# A nanobody interface on a VOC domain-containing protein

The target is a VOC domain-containing protein from Pseudomonadota, possibly one domain of a longer chain: MNRFHVHLNVADLEAGIRFYSALFAAEPAVRKPDYAKWMLEDPRVNFAISNTGRAPGIDHLGIQVDAAAALAEFGRRLDAAGTTVVPEEAAICCYAHSDKLWIEDPQGTRWETFHTTGDATTYYAGEAACATDGAACTPHVAAMTPKPATPTASCCAPKSGCC

The starting binder is a 123-residue nanobody: QVQLVESGGGLVQAGGSLRLSCAASESISSFYRMGWFRQAPGPEREFVATIITSDGRTYYRNSVKGRFTISRDNAKNTVYLQMNNMKPEDTAVYYCAAQIPYRPPLPSDYDYWGQGTQVTVSS

Predicted structure:
Amino acid sequence: MNRFHVHLNVADLEAGIRFYSALFAAEPAVRKPDYAKWMLEDPRVNFAISNTGRAPGIDHLGIQVDAAAALAEFGRRLDAAGTTVVPEEAAICCYAHSDKLWIEDPQGTRWETFHTTGDATTYYAGEAACATDGAACTPHVAAMTPKPATPTASCCAPKSGCC
Amino acid sequence: QVQLVESGGGLVQAGGSLRLSCAASESISSFYRMGWFRQAPGPEREFVATIITSDGRTYYRNSVKGRFTISRDNAKNTVYLQMNNMKPEDTAVYYCAAQIPYRPPLPSDYDYWGQGTQVTVSS
């Protein structure tokens, strides 16, 4: 059974957690300093919020599937319809490992279809990645990116949102 | 200011090969992801291939898997697209793109773009 996914960027994570816990009458299933997630059964929703310094509002929508075959079927169907589908297998984002397909709708809304394959200890893979070939890593991380999501704000990698 | 310069485009017969290069004005290890996109006549720029610079993972559009290979040379600050067994459907302007912080690999989420290089596959 598929689960609808919503990921919001919020300015104040603790205020968001209080509000959504009350709205859903449930505590987050995952709670980290920069991220919280509710896994609801009614409605069947994976609802996530992040404070990574990106502008508040909807970061992306998605569909969580239970099997790799279901994800492959989304890919085939969207390819047949002529939609640009961008795969990202073995991704780490939002404290999870997943295989995912990214799509942008005609209005520019990001959609993610994904199959979660396990937990991760970091928000995304890039936090230590620059050192994997012996080069200094950045980014970052607290340190800032060249992208305008600065306020957002800050540096280094933990600021990117997905899943 | 990052600049990306594509080269290697041109005319090739169906079944032939071309290799595109994308030279960056700074170290490509500073980018999270680089990729190739293409635009045929029509409104949409389509994904071709991407590479994660830290670990070399690659992702391909289904229609090019097995024919195209993305690769990189950190010493030359260059990303390549080797295109083999080319088909008329591969005719397009090819663009190199780079993304510094992690973002989804969608065209709207790339920070820097090259000017494009024309590839034409004759039947």

The site centres on target residues Val86 to Ala90 and on the strands carrying Trp102, Glu104 and Arg110. Binder Phe47, Arg57 and Tyr59 meet the first stretch, where binder Arg33 also forms a salt bridge with target Glu88. The nanobody's CDR3 loop lies across the strands and reaches target Arg54 and Tyr124.

All structures and binding changes described here come from computational prediction, not from measurement. Each step mutates the template, meaning the best design so far, and is compared with it. Numbering is sequential along each chain and follows no antibody scheme.

## CDR2 and the middle of CDR3

For the S54R+Y102R variant, predicted binding deteriorates sharply, and no reliable complex emerges. Binder Ser54, in CDR2, has no stable contact to lose, whereas Tyr102, in CDR3, hydrogen-bonds to target Glu88 and rests against Tyr124. Losing that ring or adding positive charge could be responsible, but the mutations cannot be separated. The starting design remains the template.

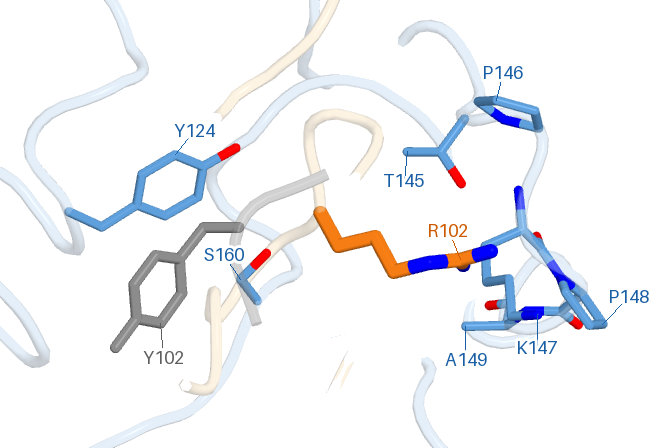
Y102R is laid onto the template's pose near target Tyr124 and Lys147, with the old side chain gray, the new one orange and target residues blue. Each close-up shows one of several predicted models, with close polar atoms joined by dashes; only those that persist from model to model count as bonds in the text.

Against the target, the Y59W+P104T form is predicted to perform better than the template. In CDR2, Trp59 keeps the tyrosine's packing along target Pro87, Glu88 and Glu89 and its hydrogen bond to the Glu89 backbone, while adding a further bond to Glu89. In CDR3, Thr104 retains the proline's contact with target Trp102 but not with Arg110. The binder shifts, and its Arg57 releases the Glu89 backbone. The broader indole ring may suit this stretch, although either mutation could supply the gain. Both enter the template.

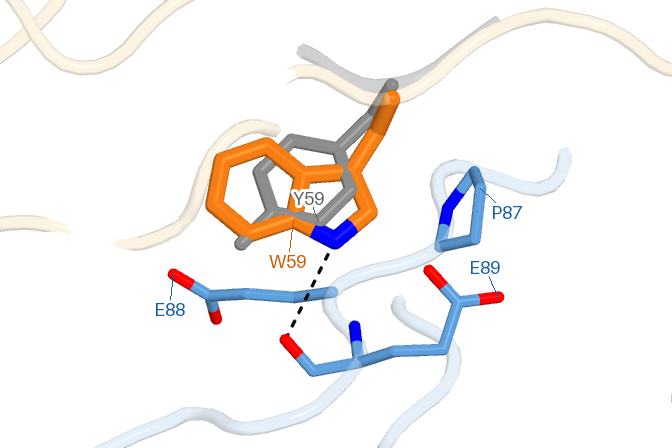
Y59W is shown beside target Pro87, Glu88 and Glu89.

If the binder undergoes L106R, its complex with the target is expected to form far less readily. Binder Leu106 sits against target Trp102, Ile103, Glu104 and Arg110, and with arginine there the model cannot place the nanobody with confidence. A long, charged side chain probably fits poorly on this partly nonpolar patch, especially beside Arg110. The leucine stays.

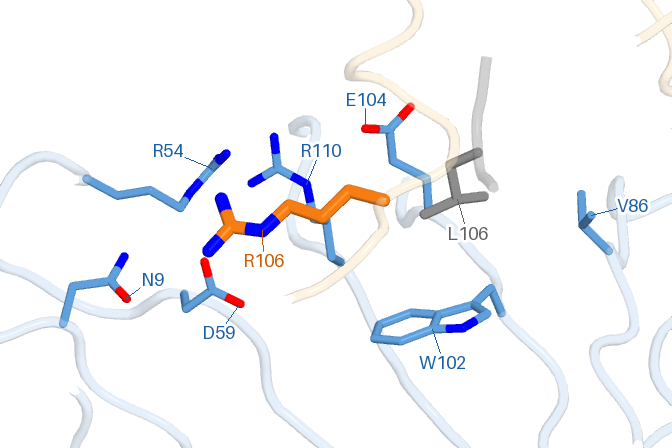
L106R is laid onto the template's pose among target Trp102, Glu104 and Arg110.

As a result of Y102R+T104P, much of the predicted affinity is lost, along with any dependable pose. In the template, binder Tyr102 bonds to target Glu88 and lies against Cys93 and Tyr124, while Thr104 touches target Trp102. Proline at 104 was compatible with the starting complex, so suspicion falls mainly on the arginine. Neither mutation is kept.

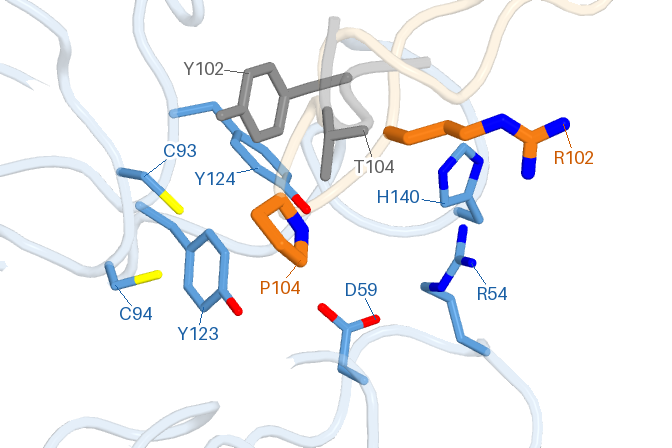
T104P and Y102R are laid onto the template's pose near target Arg54, Asp59, Cys93 and Tyr124.

As far as binding the target goes, R103H is predicted to be beneficial. Binder Arg103, in CDR3, presses against target Arg54, bringing like charges together. In a shifted pose, histidine keeps that packing, extends it to target Asp59 and Arg110, and hydrogen-bonds to Asp59. A smaller, largely neutral ring plausibly relieves the repulsion while still offering the aspartate a partner. His103 joins the template.

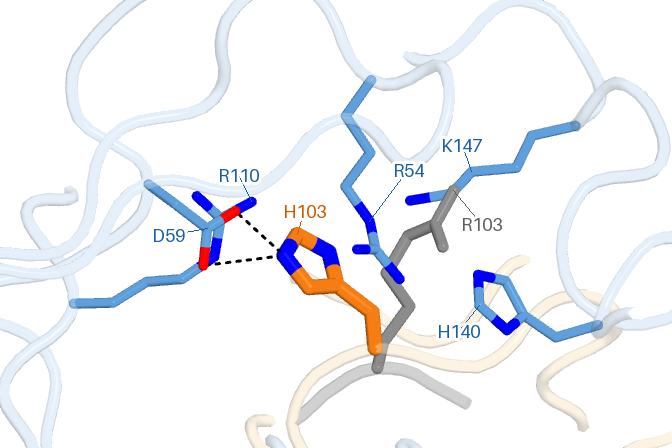
R103H is shown with target Arg54, Asp59 and Arg110.

## Around target Glu104, Ala90 and Trp102

In the model, S108R leaves binding about as it is. Binder Ser108, late in CDR3, hydrogen-bonds to target Glu104. With some movement of the nanobody, arginine forms a salt bridge there and bonds to the backbone of target Gly108, but it also lies against the positively charged Arg110. Attraction and repulsion may roughly cancel, and the template is unchanged.

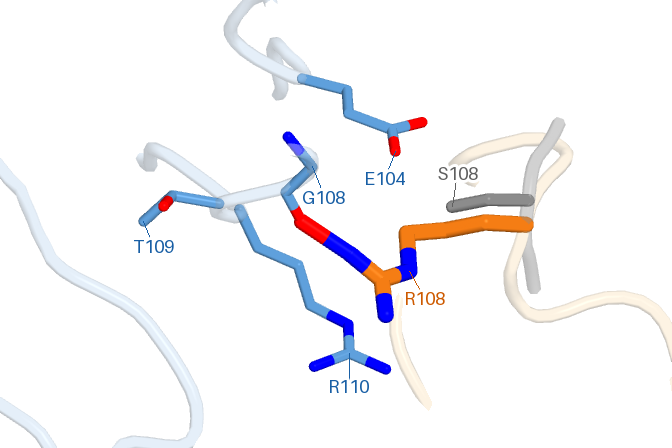
S108R is shown with target Glu104, Gly108 and Arg110.

For the R57F variant, binding probably persists at much the same level. Binder Arg57, in CDR2, hydrogen-bonds to the backbone of target Ala90, whereas phenylalanine only grazes Glu89 and Ala90. Elsewhere, binder Tyr32 gains contacts with target Tyr124 and Ala125, and binder Tyr102 with Tyr123. These may offset the missing bond, or the bond may matter little. Arg57 is retained.

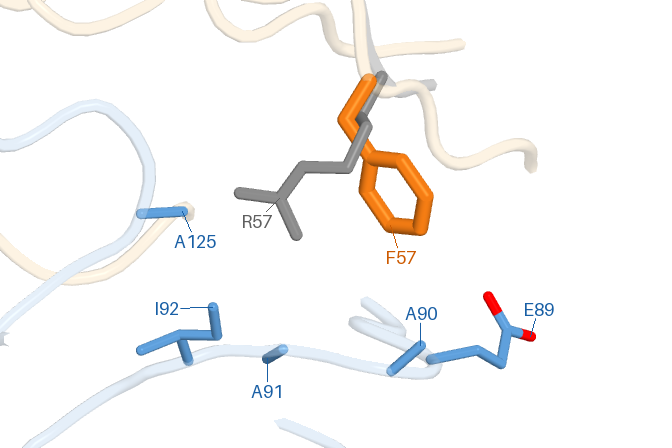
R57F is shown beside target Glu89 and Ala90.

Against the target, the Y102R+S108W form is predicted to perform far worse than the template, with no credible docking. The mutations remove the binder Tyr102 ring from target Cys93 and Tyr124, and the Ser108 hydroxyl from target Glu104. Tryptophan may be awkward at that charged spot. Y102R is also common to all three heavy losses that involve position 102 so far, though it is never tested alone. The pair is discarded.

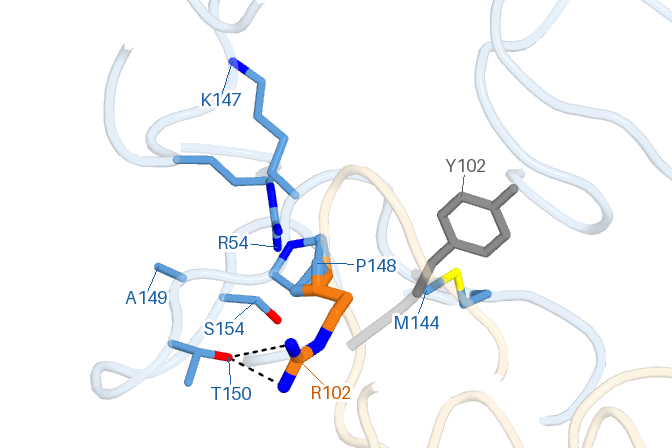
Y102R is shown with target Arg54, Met144 and Lys147.

If the binder undergoes Y102F+P105I+D109E, the complex is expected to form much less readily, and its geometry becomes uncertain. Binder Tyr102 loses only a hydroxyl. Pro105, however, nestles against target Val86, Glu88 and Trp102 while restraining the CDR3 backbone, and Asp109 forms a salt bridge with target Arg110 that a longer acid might misalign. Replacing the proline looks the most disruptive, but this remains an inference. None of the three is adopted.

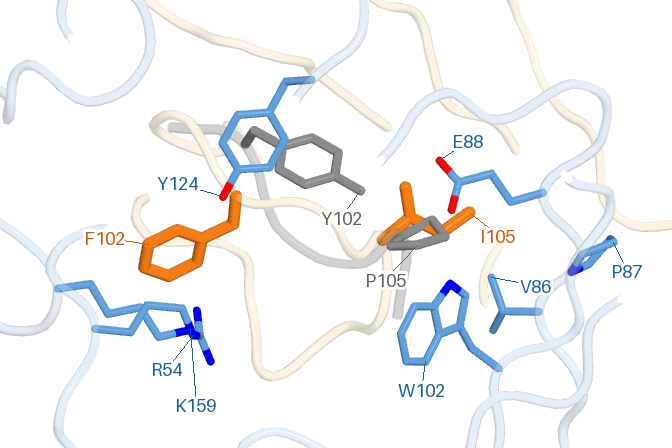
Y102F and P105I are shown near target Val86, Glu88, Trp102 and Tyr124.

As a result of T104W+P105F, computed affinity falls steeply, and no trustworthy pose remains. Binder Thr104 and Pro105 both lie on target Trp102. Two large aromatic groups could crowd that surface, and the loop again loses the stiffness of its proline. The template keeps both smaller residues.

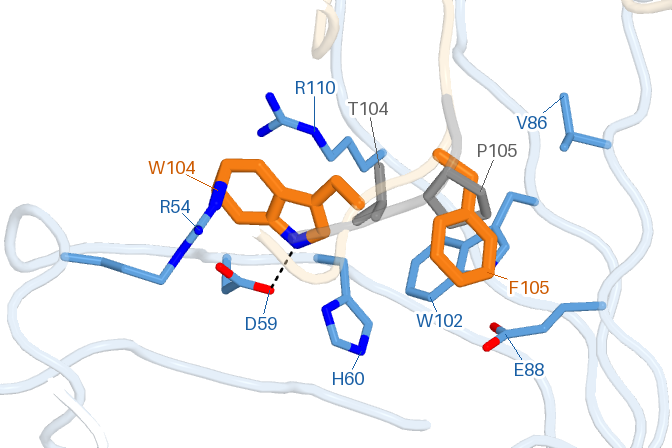
T104W and P105F are shown near target Asp59, Val86 and Trp102.

## CDR3 and the CDR1 contacts

As far as predicted binding goes, P101L is neutral. Binder Pro101, early in CDR3, only brushes target Met144, and leucine does the same despite a shift in pose. Extra hydrophobic bulk seems to find little to cover here, and it is not carried forward.

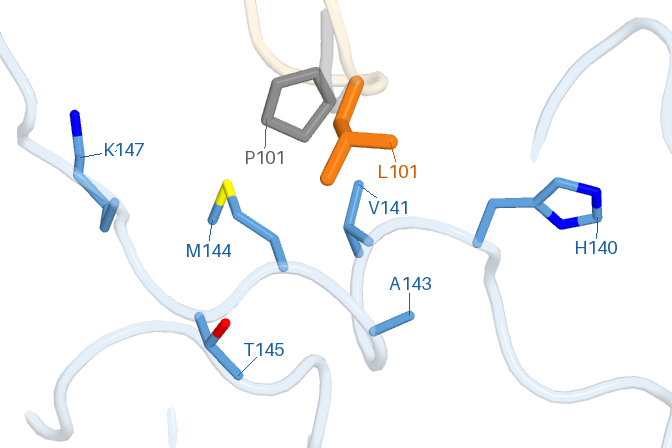
P101L is shown near target Met144 and Thr145.

What P101R does to modelled binding is likewise to leave it about level. As the pose adjusts, the arginine reaches target Thr145, Pro146 and Lys147, hydrogen-bonding to the backbone of the first two. These new contacts bring no evident benefit, perhaps because they lie at the periphery of the site. Binder Pro101 stays.

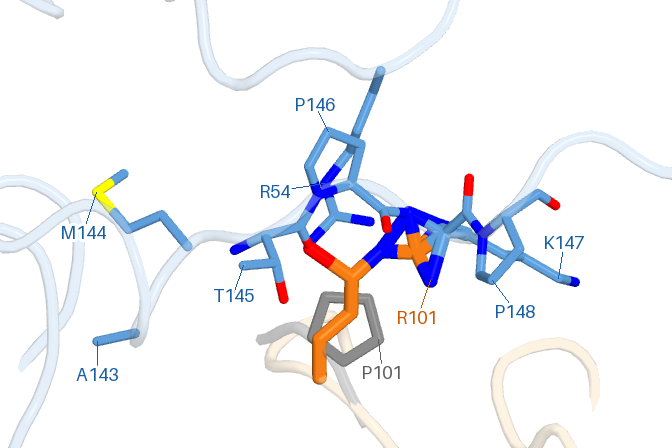
P101R is shown with target Thr145, Pro146 and Lys147.

For the Y32I+T104W+L106T variant, binding probably deteriorates, although a complex is still modelled. In CDR1, Ile32 gives up the tyrosine's faint contact with target Ala125. Binder Trp104 spreads over target Asp59, His60, Cys93, Trp102, Arg110 and Tyr124 and bonds to Asp59. Binder Thr106 bonds to target Glu104 but lacks the leucine's contacts with Ile103 and Arg110.

The nanobody also moves, gaining framework contacts with target Thr84 and Asp79, while binder His103 loses its bond to Asp59, Arg57 its bond to Ala90, and Tyr102 its packing on Cys93. The new contacts may be displacing more useful ones, and the variant is set aside. Since tryptophan at 104 permits a pose here, P105F becomes the likelier source of trouble in T104W+P105F.

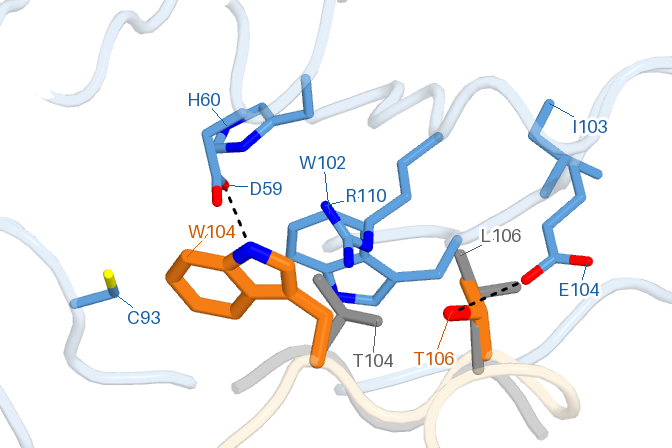
T104W and L106T are shown with target Asp59, His60, Trp102, Glu104 and Arg110.

Against the target, the R33K+P105I form is predicted to fare far worse than the template, and it finds no convincing placement. Lysine preserves the charge of binder Arg33, in CDR1, but may lack the reach and geometry for its salt bridge with target Glu88. Isoleucine removes the proline ring from target Val86, Glu88 and Trp102. Every replacement of binder Pro105 accompanies a large loss, though always alongside other mutations. Both original residues remain.

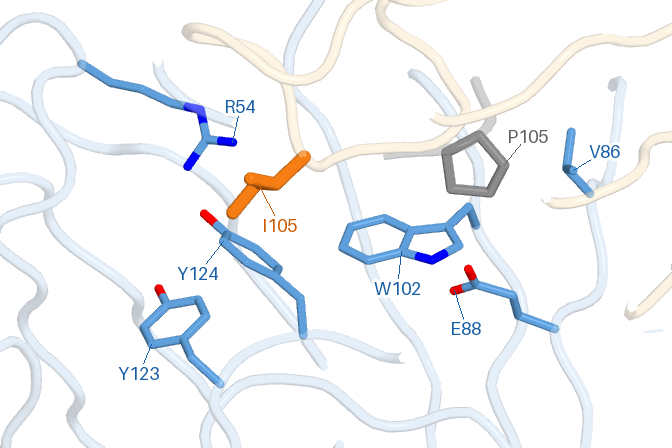
P105I is laid onto the template's pose near target Val86, Glu88 and Trp102.

If the binder undergoes P107R, the complex is expected to form more readily. Local contacts hardly explain this, since binder Pro107 merely skims target Val86 and the arginine merely skims Glu104. The pose changes, however, bringing binder Tyr32 onto target Tyr124, Ile100 onto Met144, and framework Asn62 into a hydrogen bond with Asp79. Releasing this proline may let CDR3 settle differently. Arg107 enters the template.

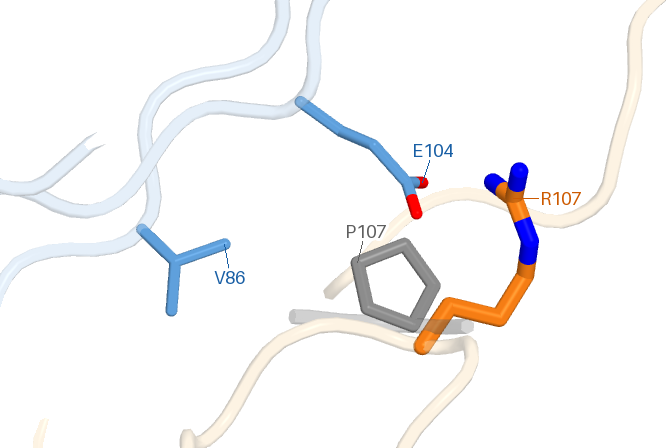
P107R is shown with target Val86 and Glu104.

## The CDR2 and CDR3 faces together

As a result of I52R+Y102G+S108R, predicted affinity is gained. Binder Ile52, in CDR2, has no lasting contact, whereas Arg52 bonds to the backbone of target Ala90 and rests on Ala125. Binder Arg57 gives up its own bond to Ala90 and packs there instead. Gly102 forfeits the ring's contacts with target Cys93, Tyr123 and Tyr124, but keeps a backbone hydrogen bond to Arg54 and adds one to Tyr124. Binder Arg108 again pairs with target Glu104, close to Arg110, while binder Ile100 leaves Met144 and Leu106 leaves Glu104.

S108R was neutral alone on an earlier template, which points tentatively to the other two mutations. An aromatic ring at binder position 102 is evidently dispensable in this setting, so any harm from Y102R may stem more from the arginine's charge or length. All three mutations are carried forward.

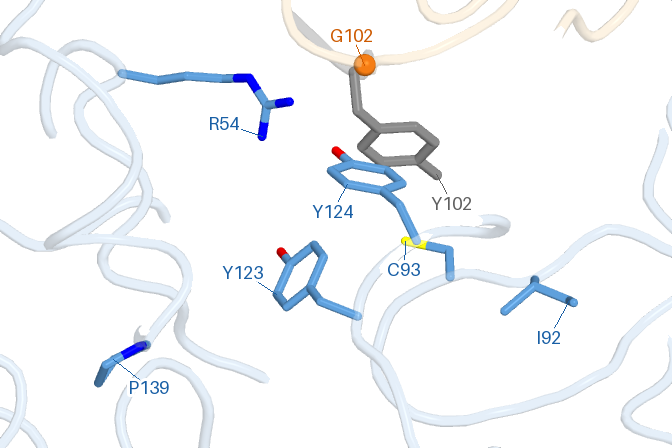
Y102G is shown with target Arg54, Cys93, Tyr123 and Tyr124.

As far as binding the target goes, R33H+W59L+R108Y is predicted to be strongly detrimental, leaving no reliable complex. The mutations remove the arginines that form salt bridges from binder position 33 to target Glu88 and from 108 to Glu104. Leucine also lacks the flat surface and side-chain hydrogen-bond donor that binder Trp59 presents to target Pro87 through Glu89. The loss cannot be apportioned among them, and the template stands.

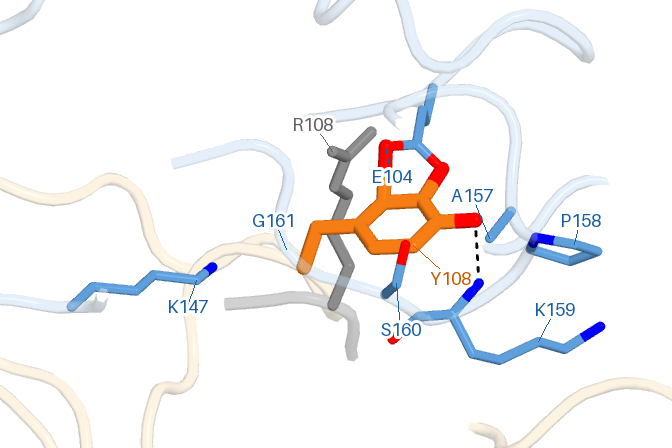
R108Y is shown with target Glu104, Lys147 and Pro158.

What R57F+I100G does to predicted binding is weaken it greatly, with no secure pose remaining. Binder Arg57 packs against target Ala90 in this template, while Ile100, in CDR3, has no persistent target contact. Because R57F was tolerated earlier, glycine may be removing internal support from CDR3, although the surroundings of position 57 have also changed since then. The pair is not retained.

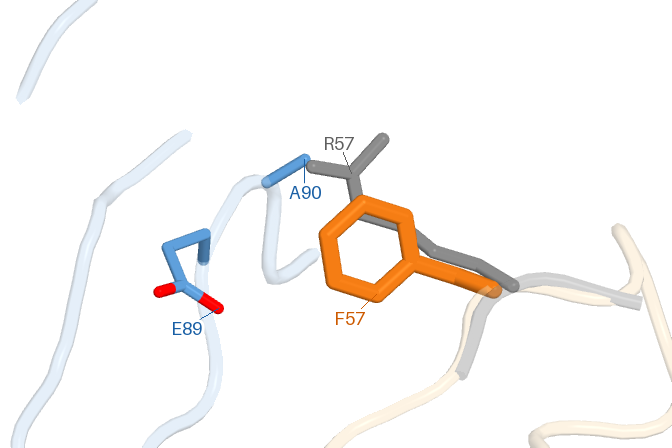
R57F is laid onto the template's pose beside target Glu89 and Ala90.

## The assembled interface

The best design carries I52R+Y59W+Y102G+R103H+P104T+P107R+S108R. It has a confidently modelled interface and is predicted to bind far better than the starting nanobody.

Its sequence is: QVQLVESGGGLVQAGGSLRLSCAASESISSFYRMGWFRQAPGPEREFVATIRTSDGRTWYRNSVKGRFTISRDNAKNTVYLQMNNMKPEDTAVYYCAAQIPGHTPLRRDYDYWGQGTQVTVSS

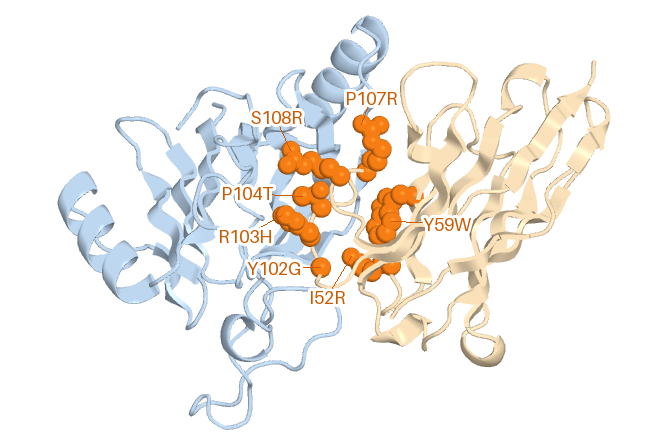
The whole final complex is shown with the target pale blue, the binder pale orange and the side chains that differ from the start as orange spheres.

## What the target asks of a binder

Along target Val86 to Ala90, the predictions favor a broad aromatic surface with polar partners. Binder Phe47 and Trp59 supply the rings, Arg33 pairs with Glu88, and Arg52 bonds to the Ala90 backbone. Over target Trp102, they favor compact side chains, namely binder Thr104, the rigid Pro105 and the nonpolar Leu106, with Asp109 countering target Arg110. Near target Arg54 and Asp59, histidine at binder position 103 is preferred to arginine, and glycine at 102 can engage the target through backbone alone.

Arginine is favored over proline at binder position 107, apparently through an indirect effect, and is acceptable at 108. Enlarging residue 101 offers no predicted advantage. The clearest thing to avoid is arginine at 106. On the weaker evidence of combined mutations, the predictions also disfavor arginine at 102, aromatic bulk at 104 or 108, glycine at 100, and replacement of Pro105 or Arg33.